# Mutating a minibinder against an ANTAR domain-containing protein

Our target was an ANTAR domain-containing protein from Winslowiella arboricola, possibly just one domain of it. The site was a largely helical surface mixing hydrophobic and charged side chains, and the binder had 75 residues.

Target sequence: MAQRELLERGVRRAALLWAGKQTANYQQLYVATGLTEAQAHQRALTLTDQTAIIMAHKFTEAADRDAWALSRMHGMEMDEAHALLLRHAINVLKRGSTDGQ

Starting binder: MESKLDEFLDNRFASIALESAVKASLKVAKSQGIDKEFQKELIESFASSDFFKYFLKTHKGTPSDAIEKALKRLR

Here is the predicted structure of the unmutated complex.
């Protein structure tokens, strides 16, 4: 379903934005171990990118699991429940990546 | 009712975000062969971030549980 795929892509994108905000902090940790700035940046990017992929997968799994319960408890259609859950996942990740101020 | 449900779902996903970010970061760091002291510094850097503070405000559990779980994974 096109809506579900768009929302799942949105979750991955939001997680990657969060990961991007962490890269500088992790880069500093790698420099402390003796890596050059370029080496540390590449290692930090790998760390944060792979972390975001795992996070997005966990959010999608949680949405799949919770859609059944939400549909039963609140009388929503399964597709409606799933879309609601994915939208909340996106919002949480976006607030987490922008509210780092 | 919709506002109440939205708050519940936001809190649930905030909890998932906190736990998965810590677990995923550690899993990837271990795959890079990084020692435990570096892994501890990763978690402490994350725990002091504004990202972590944001999710603590929305998390329904006690604020220390997420930090304790993260530190236990370094042992």
């Amino acid at each position: 379903m096109a809506q579900r795929e768009l929302l799942e892509r949105g979750v991955r994108r939001a997680a990657l934005l969060w990961a991007g905000k962490q890269t500088a902090n992790y880069q500093q940790l790698y420099v402390a171990t003796g890596l050059t700035e370029a080496q540390a940046h590449q290692r930090a990017l790998t760390l944060t990118d792979q972390t975001a992929i795992i996070m997005a997968h966990k959010f999608t799994e949680a949405a799949d699991r919770d859609a059944w319960a939400l549909s039963r408890m609140h009388g929503m259609e399964m597709d409606e429940a799933h879309a609601l859950l994915l939208r909340h996942a996106i919002n949480v990740l976006k607030r987490g990546s922008t509210d780092g101020q | 009712m919709e506002s109440k449900l939205d708050e519940f779902l936001d809190n649930r996903f905030a909890s998932i975000a906190l736990e998965s970010a810590v677990k995923a970061s550690l899993k990837v760091a271990k795959s890079q062969g990084i020692d435990k002291e570096f892994q501890k510094e990763l978690i402490e850097s994350f725990a002091s971030s504004d990202f972590f503070k944001y999710f603590l405000k929305t998390h329904k559990g006690t604020p220390s549980d997420a930090i304790e779980k993260a530190l236990k994974r370094l042992r």

All structures and binding effects here were predicted from computer models, not measured. A script chose the mutations, each time altering the working design, the best binder so far.

## Phe13 to Trp, Ser45 to Gln

We logged Phe13 to Trp with Ser45 to Gln, and predicted affinity worsened. Phe13 had nestled among the target's Phe59, Leu85, His88, Ala89 and Val92, while Ser45 only grazed the surface. The mutant could not be placed reliably; perhaps tryptophan overfilled that pocket.

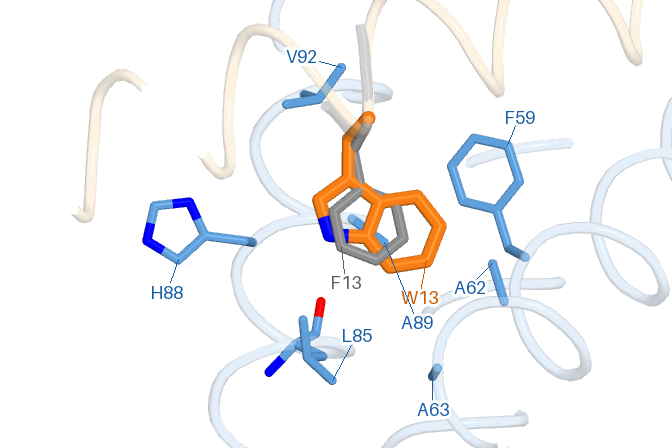
Phe13 to Trp near target Phe59, Leu85 and His88, with the old side chain gray, the new orange and target residues blue. Here and below, any dashes link polar atoms that lie close in one sampled model; the discussion ignores those that don't recur across predictions.

## Arg12 to Gly, Phe38 to Tyr, Tyr54 to Arg

The bottom line on these mutations was much poorer predicted binding. Arg12 had formed a salt bridge with target Asp66, Phe38 had rested against target Leu29, Tyr30 and Thr33, and Tyr54 had hydrogen-bonded to target Arg95. No dependable complex emerged. Glycine removes a charge and weakens helices, and Arg54 might have repelled Arg95.

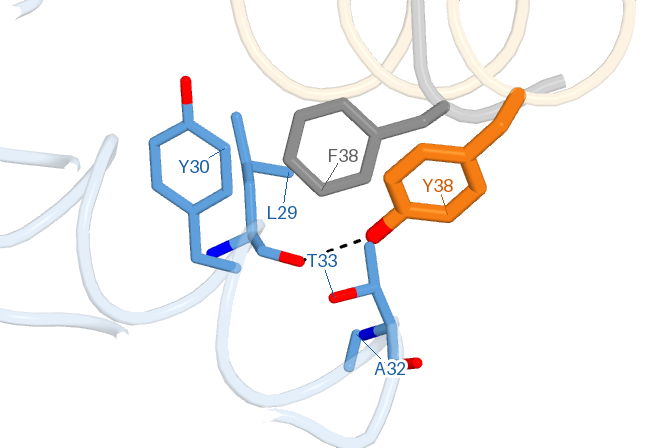
Phe38 to Tyr beside target Leu29, Tyr30 and Thr33.

## Met1 to Arg, Glu41 to Tyr, Leu42 to Ser

Engineered into the working design, this trio loosened predicted binding. Met1 and Glu41 had made little contact, but Leu42 had lain against the target's Tyr26, Leu29 and Leu47. The mutant's placement was uncertain, though small, polar serine seemed a poor substitute on that hydrophobic patch.

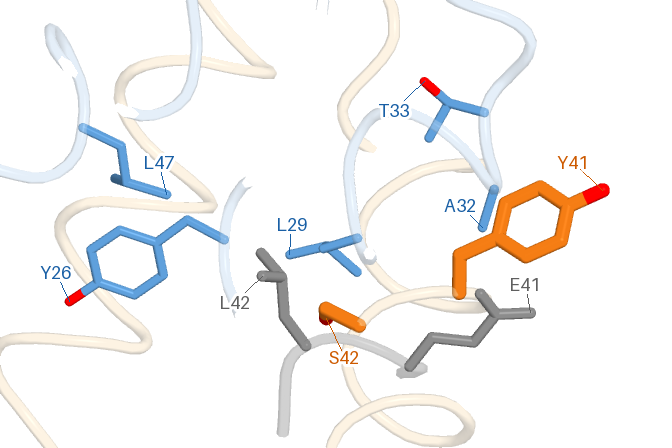
Leu42 to Ser and Glu41 to Tyr near target Tyr26, Leu29 and Leu47.

## Ile16 to Ala, Ala17 to Leu

Scoring this pair suggested poorer binding. Both original residues had touched target Phe59. Moving bulk from one to the other may have spoiled the fit around that ring, but there was no trustworthy structure to check.

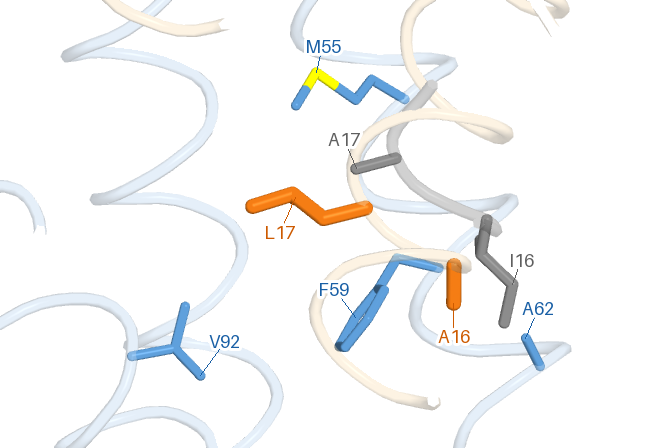
Ala17 to Leu and Ile16 to Ala around target Phe59.

## Asp6 to Leu, Phe38 to Val, Asp50 to His

With these logged, predicted affinity fell. Leucine could not replace Asp6's hydrogen bond to target His88, and valine offered less surface than Phe38; Asp50 had been peripheral. The binding arrangement was again unresolved, so we could not apportion blame.

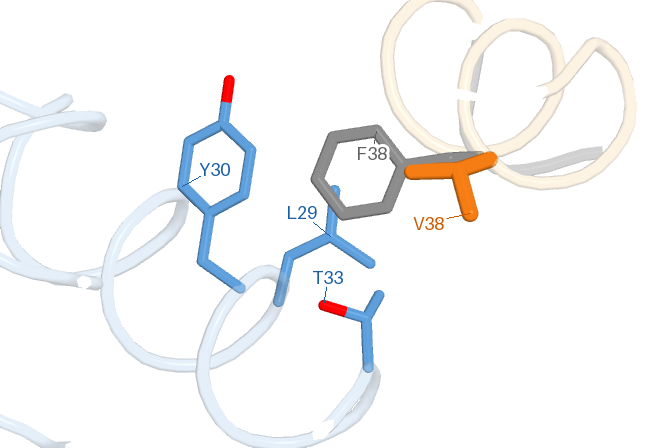
Phe38 to Val facing target Leu29, Tyr30 and Thr33.

## Asp10 to Glu, Ser25 to Ile

The bottom line here was greatly improved predicted binding. Glu10 kept the salt bridge to target Arg95, though not aspartate's contacts with target His88 and Val92. Ile25 reached target Trp18, and binder Leu42 gained a backbone hydrogen bond with target Tyr26, while some contacts with target Tyr30 disappeared.

Both new residues suit helices better than their predecessors, and isoleucine adds hydrophobic surface, so either might have helped. This mutant became the working design.

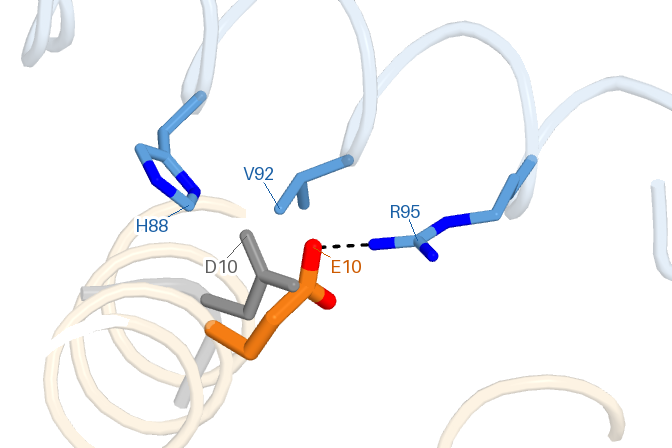
Asp10 to Glu with target His88, Val92 and Arg95.

## Gln32 to Glu, Leu42 to Phe, Ser45 to Gln

Built into the new working design, these mutations sharply loosened predicted binding. Glu32 gained a salt bridge with target Arg43, Phe42 spread onto target Leu29 and Tyr30, and Gln45 exchanged target Tyr26 for Asn25 and Leu29. Contacts along the binder's first helix also shifted. The added contacts did not explain the decline.

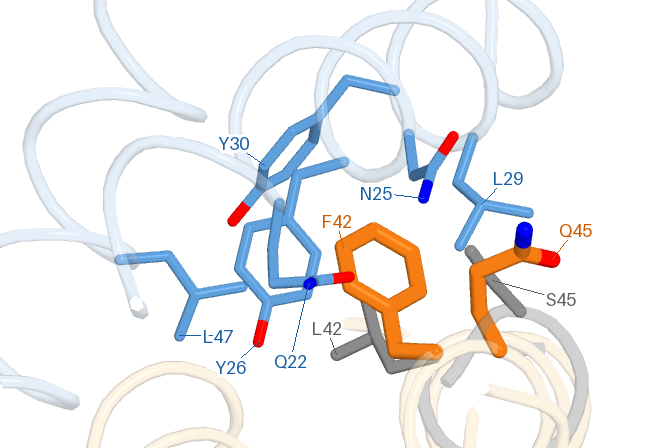
Leu42 to Phe and Ser45 to Gln near target Asn25, Tyr26 and Leu29.

## Ala24 to Thr, Tyr54 to Phe

Scoring these mutations suggested weaker binding. Thr24 added target Gln50 to alanine's partners, Thr51 and Ile54, and Phe54 stayed against target Arg95. Binder Ala21 lost target Met55, and Ile25 left target Trp18, possibly because the larger residue at 24 nudged the helix.

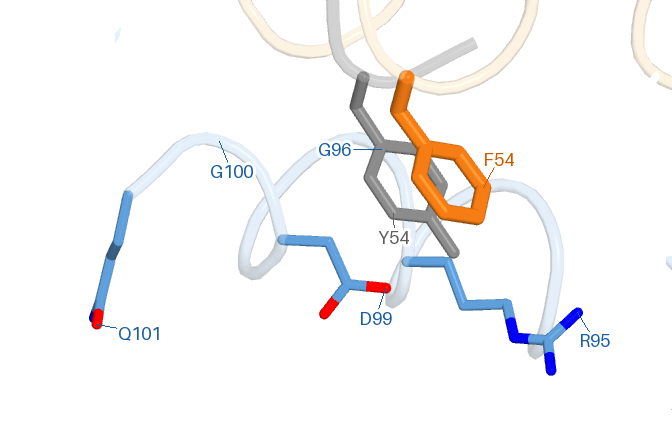
Tyr54 to Phe beside target Arg95, Gly96 and Asp99.

## Ser20 to Glu, Ala24 to Val, Val28 to His

We logged this set, and predicted affinity worsened greatly. Glu20 stayed against target Lys58, Val24 added target Gln50, and His28 traded Gln50 for target Thr46. The Met55 and Trp18 contacts vanished again, consistent with limited room at binder position 24, although histidine may also have fitted badly.

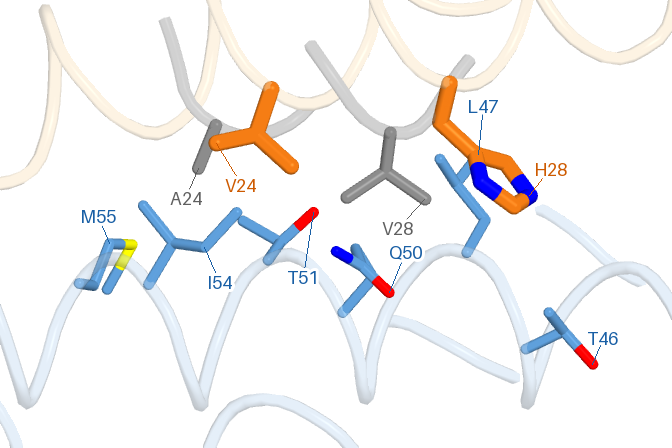
Ala24 to Val and Val28 to His along target Leu47, Thr51 and Ile54.

## Ser20 to Glu, Leu42 to Phe

The bottom line on this pair was far poorer predicted binding. Glu20 again met target Lys58. Phe42 extended onto target Leu29 and Tyr30, and binder Phe38 lost both, suggesting that the new ring displaced its neighbor.

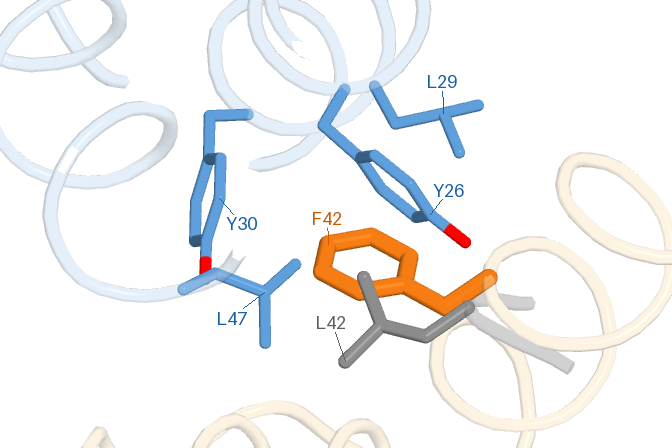
Leu42 to Phe among target Tyr26, Leu29, Tyr30 and Leu47.

## Ile16 to Phe, Leu42 to Ile

Engineered together, these mutations loosened predicted binding. Phe16 reached beyond target Phe59 to Lys58 and Ala62. Ile42 still touched target Tyr26 and Leu47 but lost the backbone hydrogen bond, hinting that shape mattered as well as hydrophobicity.

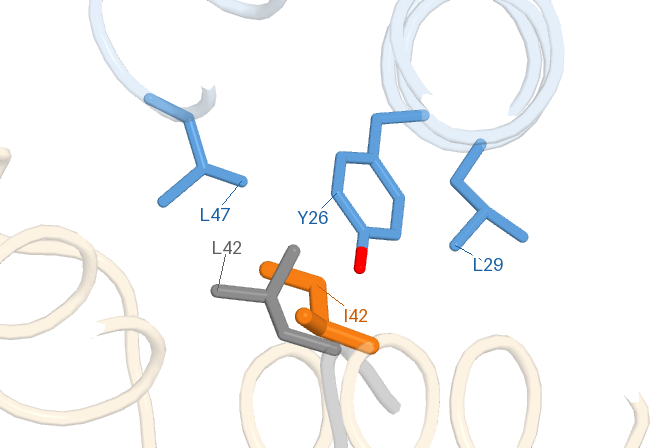
Leu42 to Ile near target Tyr26, Leu29 and Leu47.

## Ala24 to Leu, Ile34 to Glu

Scoring this mutant suggested poorer binding. Glu34 gained a salt bridge with target Arg43 and a hydrogen bond to target Tyr30. Leu24, however, left target Thr51 for Met55 and Lys58, and binder Ala21 lost Met55. Position 24 again looked short of space.

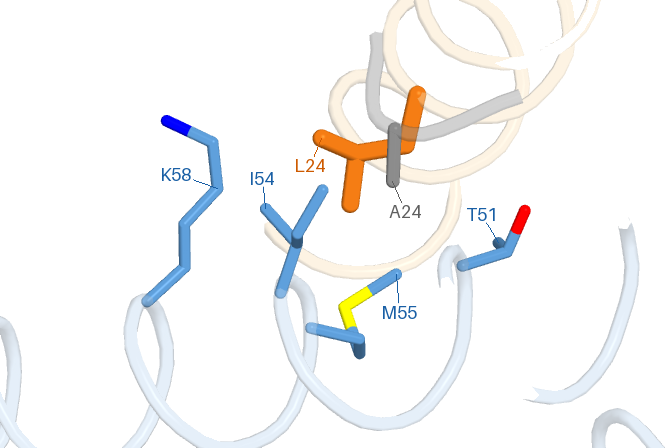
Ala24 to Leu against target Thr51, Ile54, Met55 and Lys58.

## Gln32 to Tyr, Phe38 to Val, Phe55 to Tyr

With this trio logged, predicted affinity dropped steeply. Gln32 had only brushed the target, whereas Phe38 had covered its Leu29 and Tyr30, and Phe55 its Val92 and Gly96. Shrinking Phe38 was a plausible cause, but the complex was too uncertain to tell.

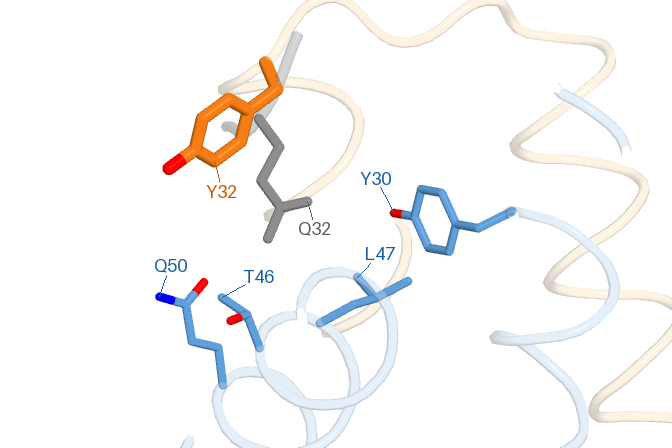
Gln32 to Tyr, laid onto the earlier design's pose, near target Tyr30, Thr46, Leu47 and Gln50.

## Phe46 to Tyr, Phe51 to Tyr, Phe55 to Tyr

The bottom line on adding these hydroxyls was poorer predicted binding. Tyr46 and Tyr51 kept target Trp18, Tyr51 added target Gln22, and Tyr55 hydrogen-bonded to the backbone of target Val92. Binder Ile25 and Ser45 lost contacts, however, and burying polar groups may have cost more than it returned.

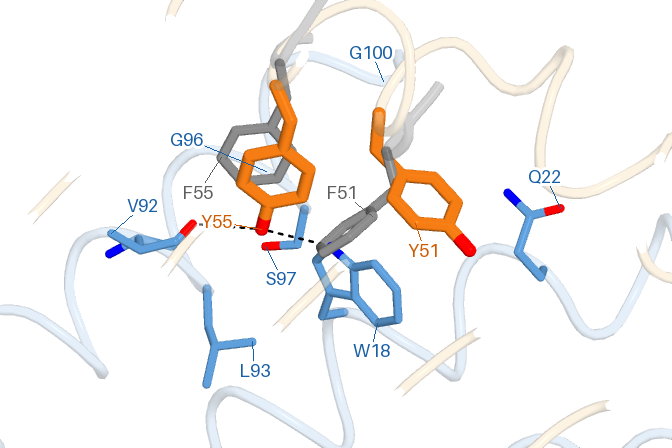
Phe51 to Tyr and Phe55 to Tyr near target Trp18, Val92 and Gly96.

## Leu9 to Ile, Ser20 to Glu, Tyr54 to Phe

Engineered into the working design, these mutations tightened predicted binding. Each kept its target partners: Leu84, Leu85 and His88 for Ile9, Lys58 for Glu20, and Arg95 and Gly96 for Phe54. Binder Glu10 also gained target Val92. Glutamate may have complemented the lysine's charge, but no mutation was isolated.

Glu20 and Phe54 had appeared in weaker mutants, which strengthened our suspicion of their companions there. This mutant became the working design.

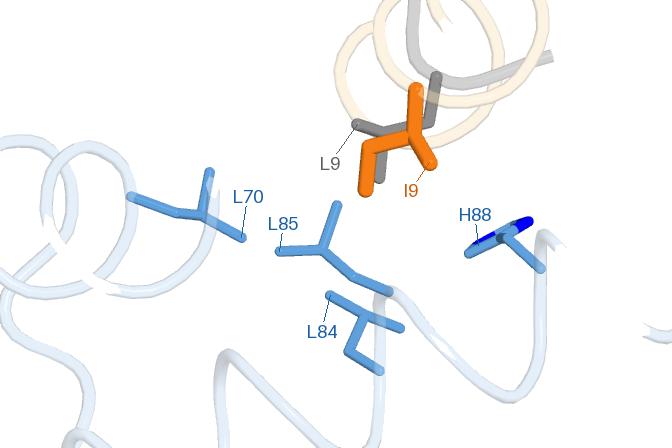
Leu9 to Ile beside target Leu84, Leu85 and His88.

## Leu18 to Ile, Leu42 to Phe

Scoring this pair suggested much poorer binding. Position 18 had no stable target contact before or after, while Phe42 again took target Leu29 and Tyr30 from binder Phe38. That pointed toward Phe42, although Ile18 could have affected the fold.

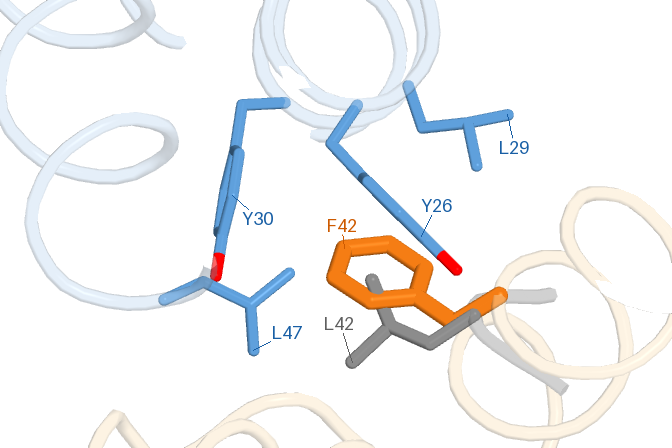
Leu42 to Phe with target Tyr26, Leu29, Tyr30 and Leu47.

## What the predictions favored

The best design carried Leu9 to Ile, Asp10 to Glu, Ser20 to Glu, Ser25 to Ile and Tyr54 to Phe. It was predicted to bind far better than the start, with a confidently modelled interface, although Ile25's contact with target Trp18 was not a firm part of it.

Final binder: MESKLDEFIENRFASIALEEAVKAILKVAKSQGIDKEFQKELIESFASSDFFKFFLKTHKGTPSDAIEKALKRLR

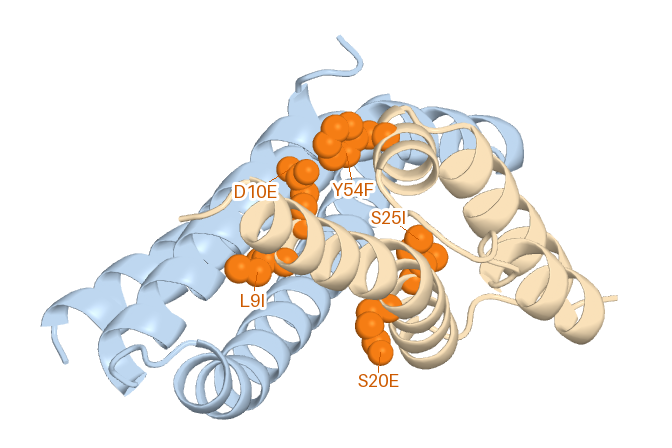
The final complex, with the target pale blue, the binder pale orange and side chains that differ from the start as orange spheres.

The predictions favored a hydrophobic first helix, with Phe13 in its pocket, Ile9 by target Leu85, and Ile16 and Ala17 against target Phe59. Around these, they favored polar partners: binder Asp6, Glu10, Arg12 and Glu20 facing target His88, Arg95, Asp66 and Lys58, respectively. Elsewhere, they favored Phe38 and Leu42 on the target's Tyr26 to Tyr30 patch, and phenylalanines at 46, 51, 54 and 55 across the surface spanning target Trp18 and Gly96.

They disfavored enlarging Ala24, replacing Phe38 or Leu42, and adding hydroxyls to the binder's phenylalanines, though all these came with other mutations. Extra contacts, even new salt bridges, did not ensure better predicted binding.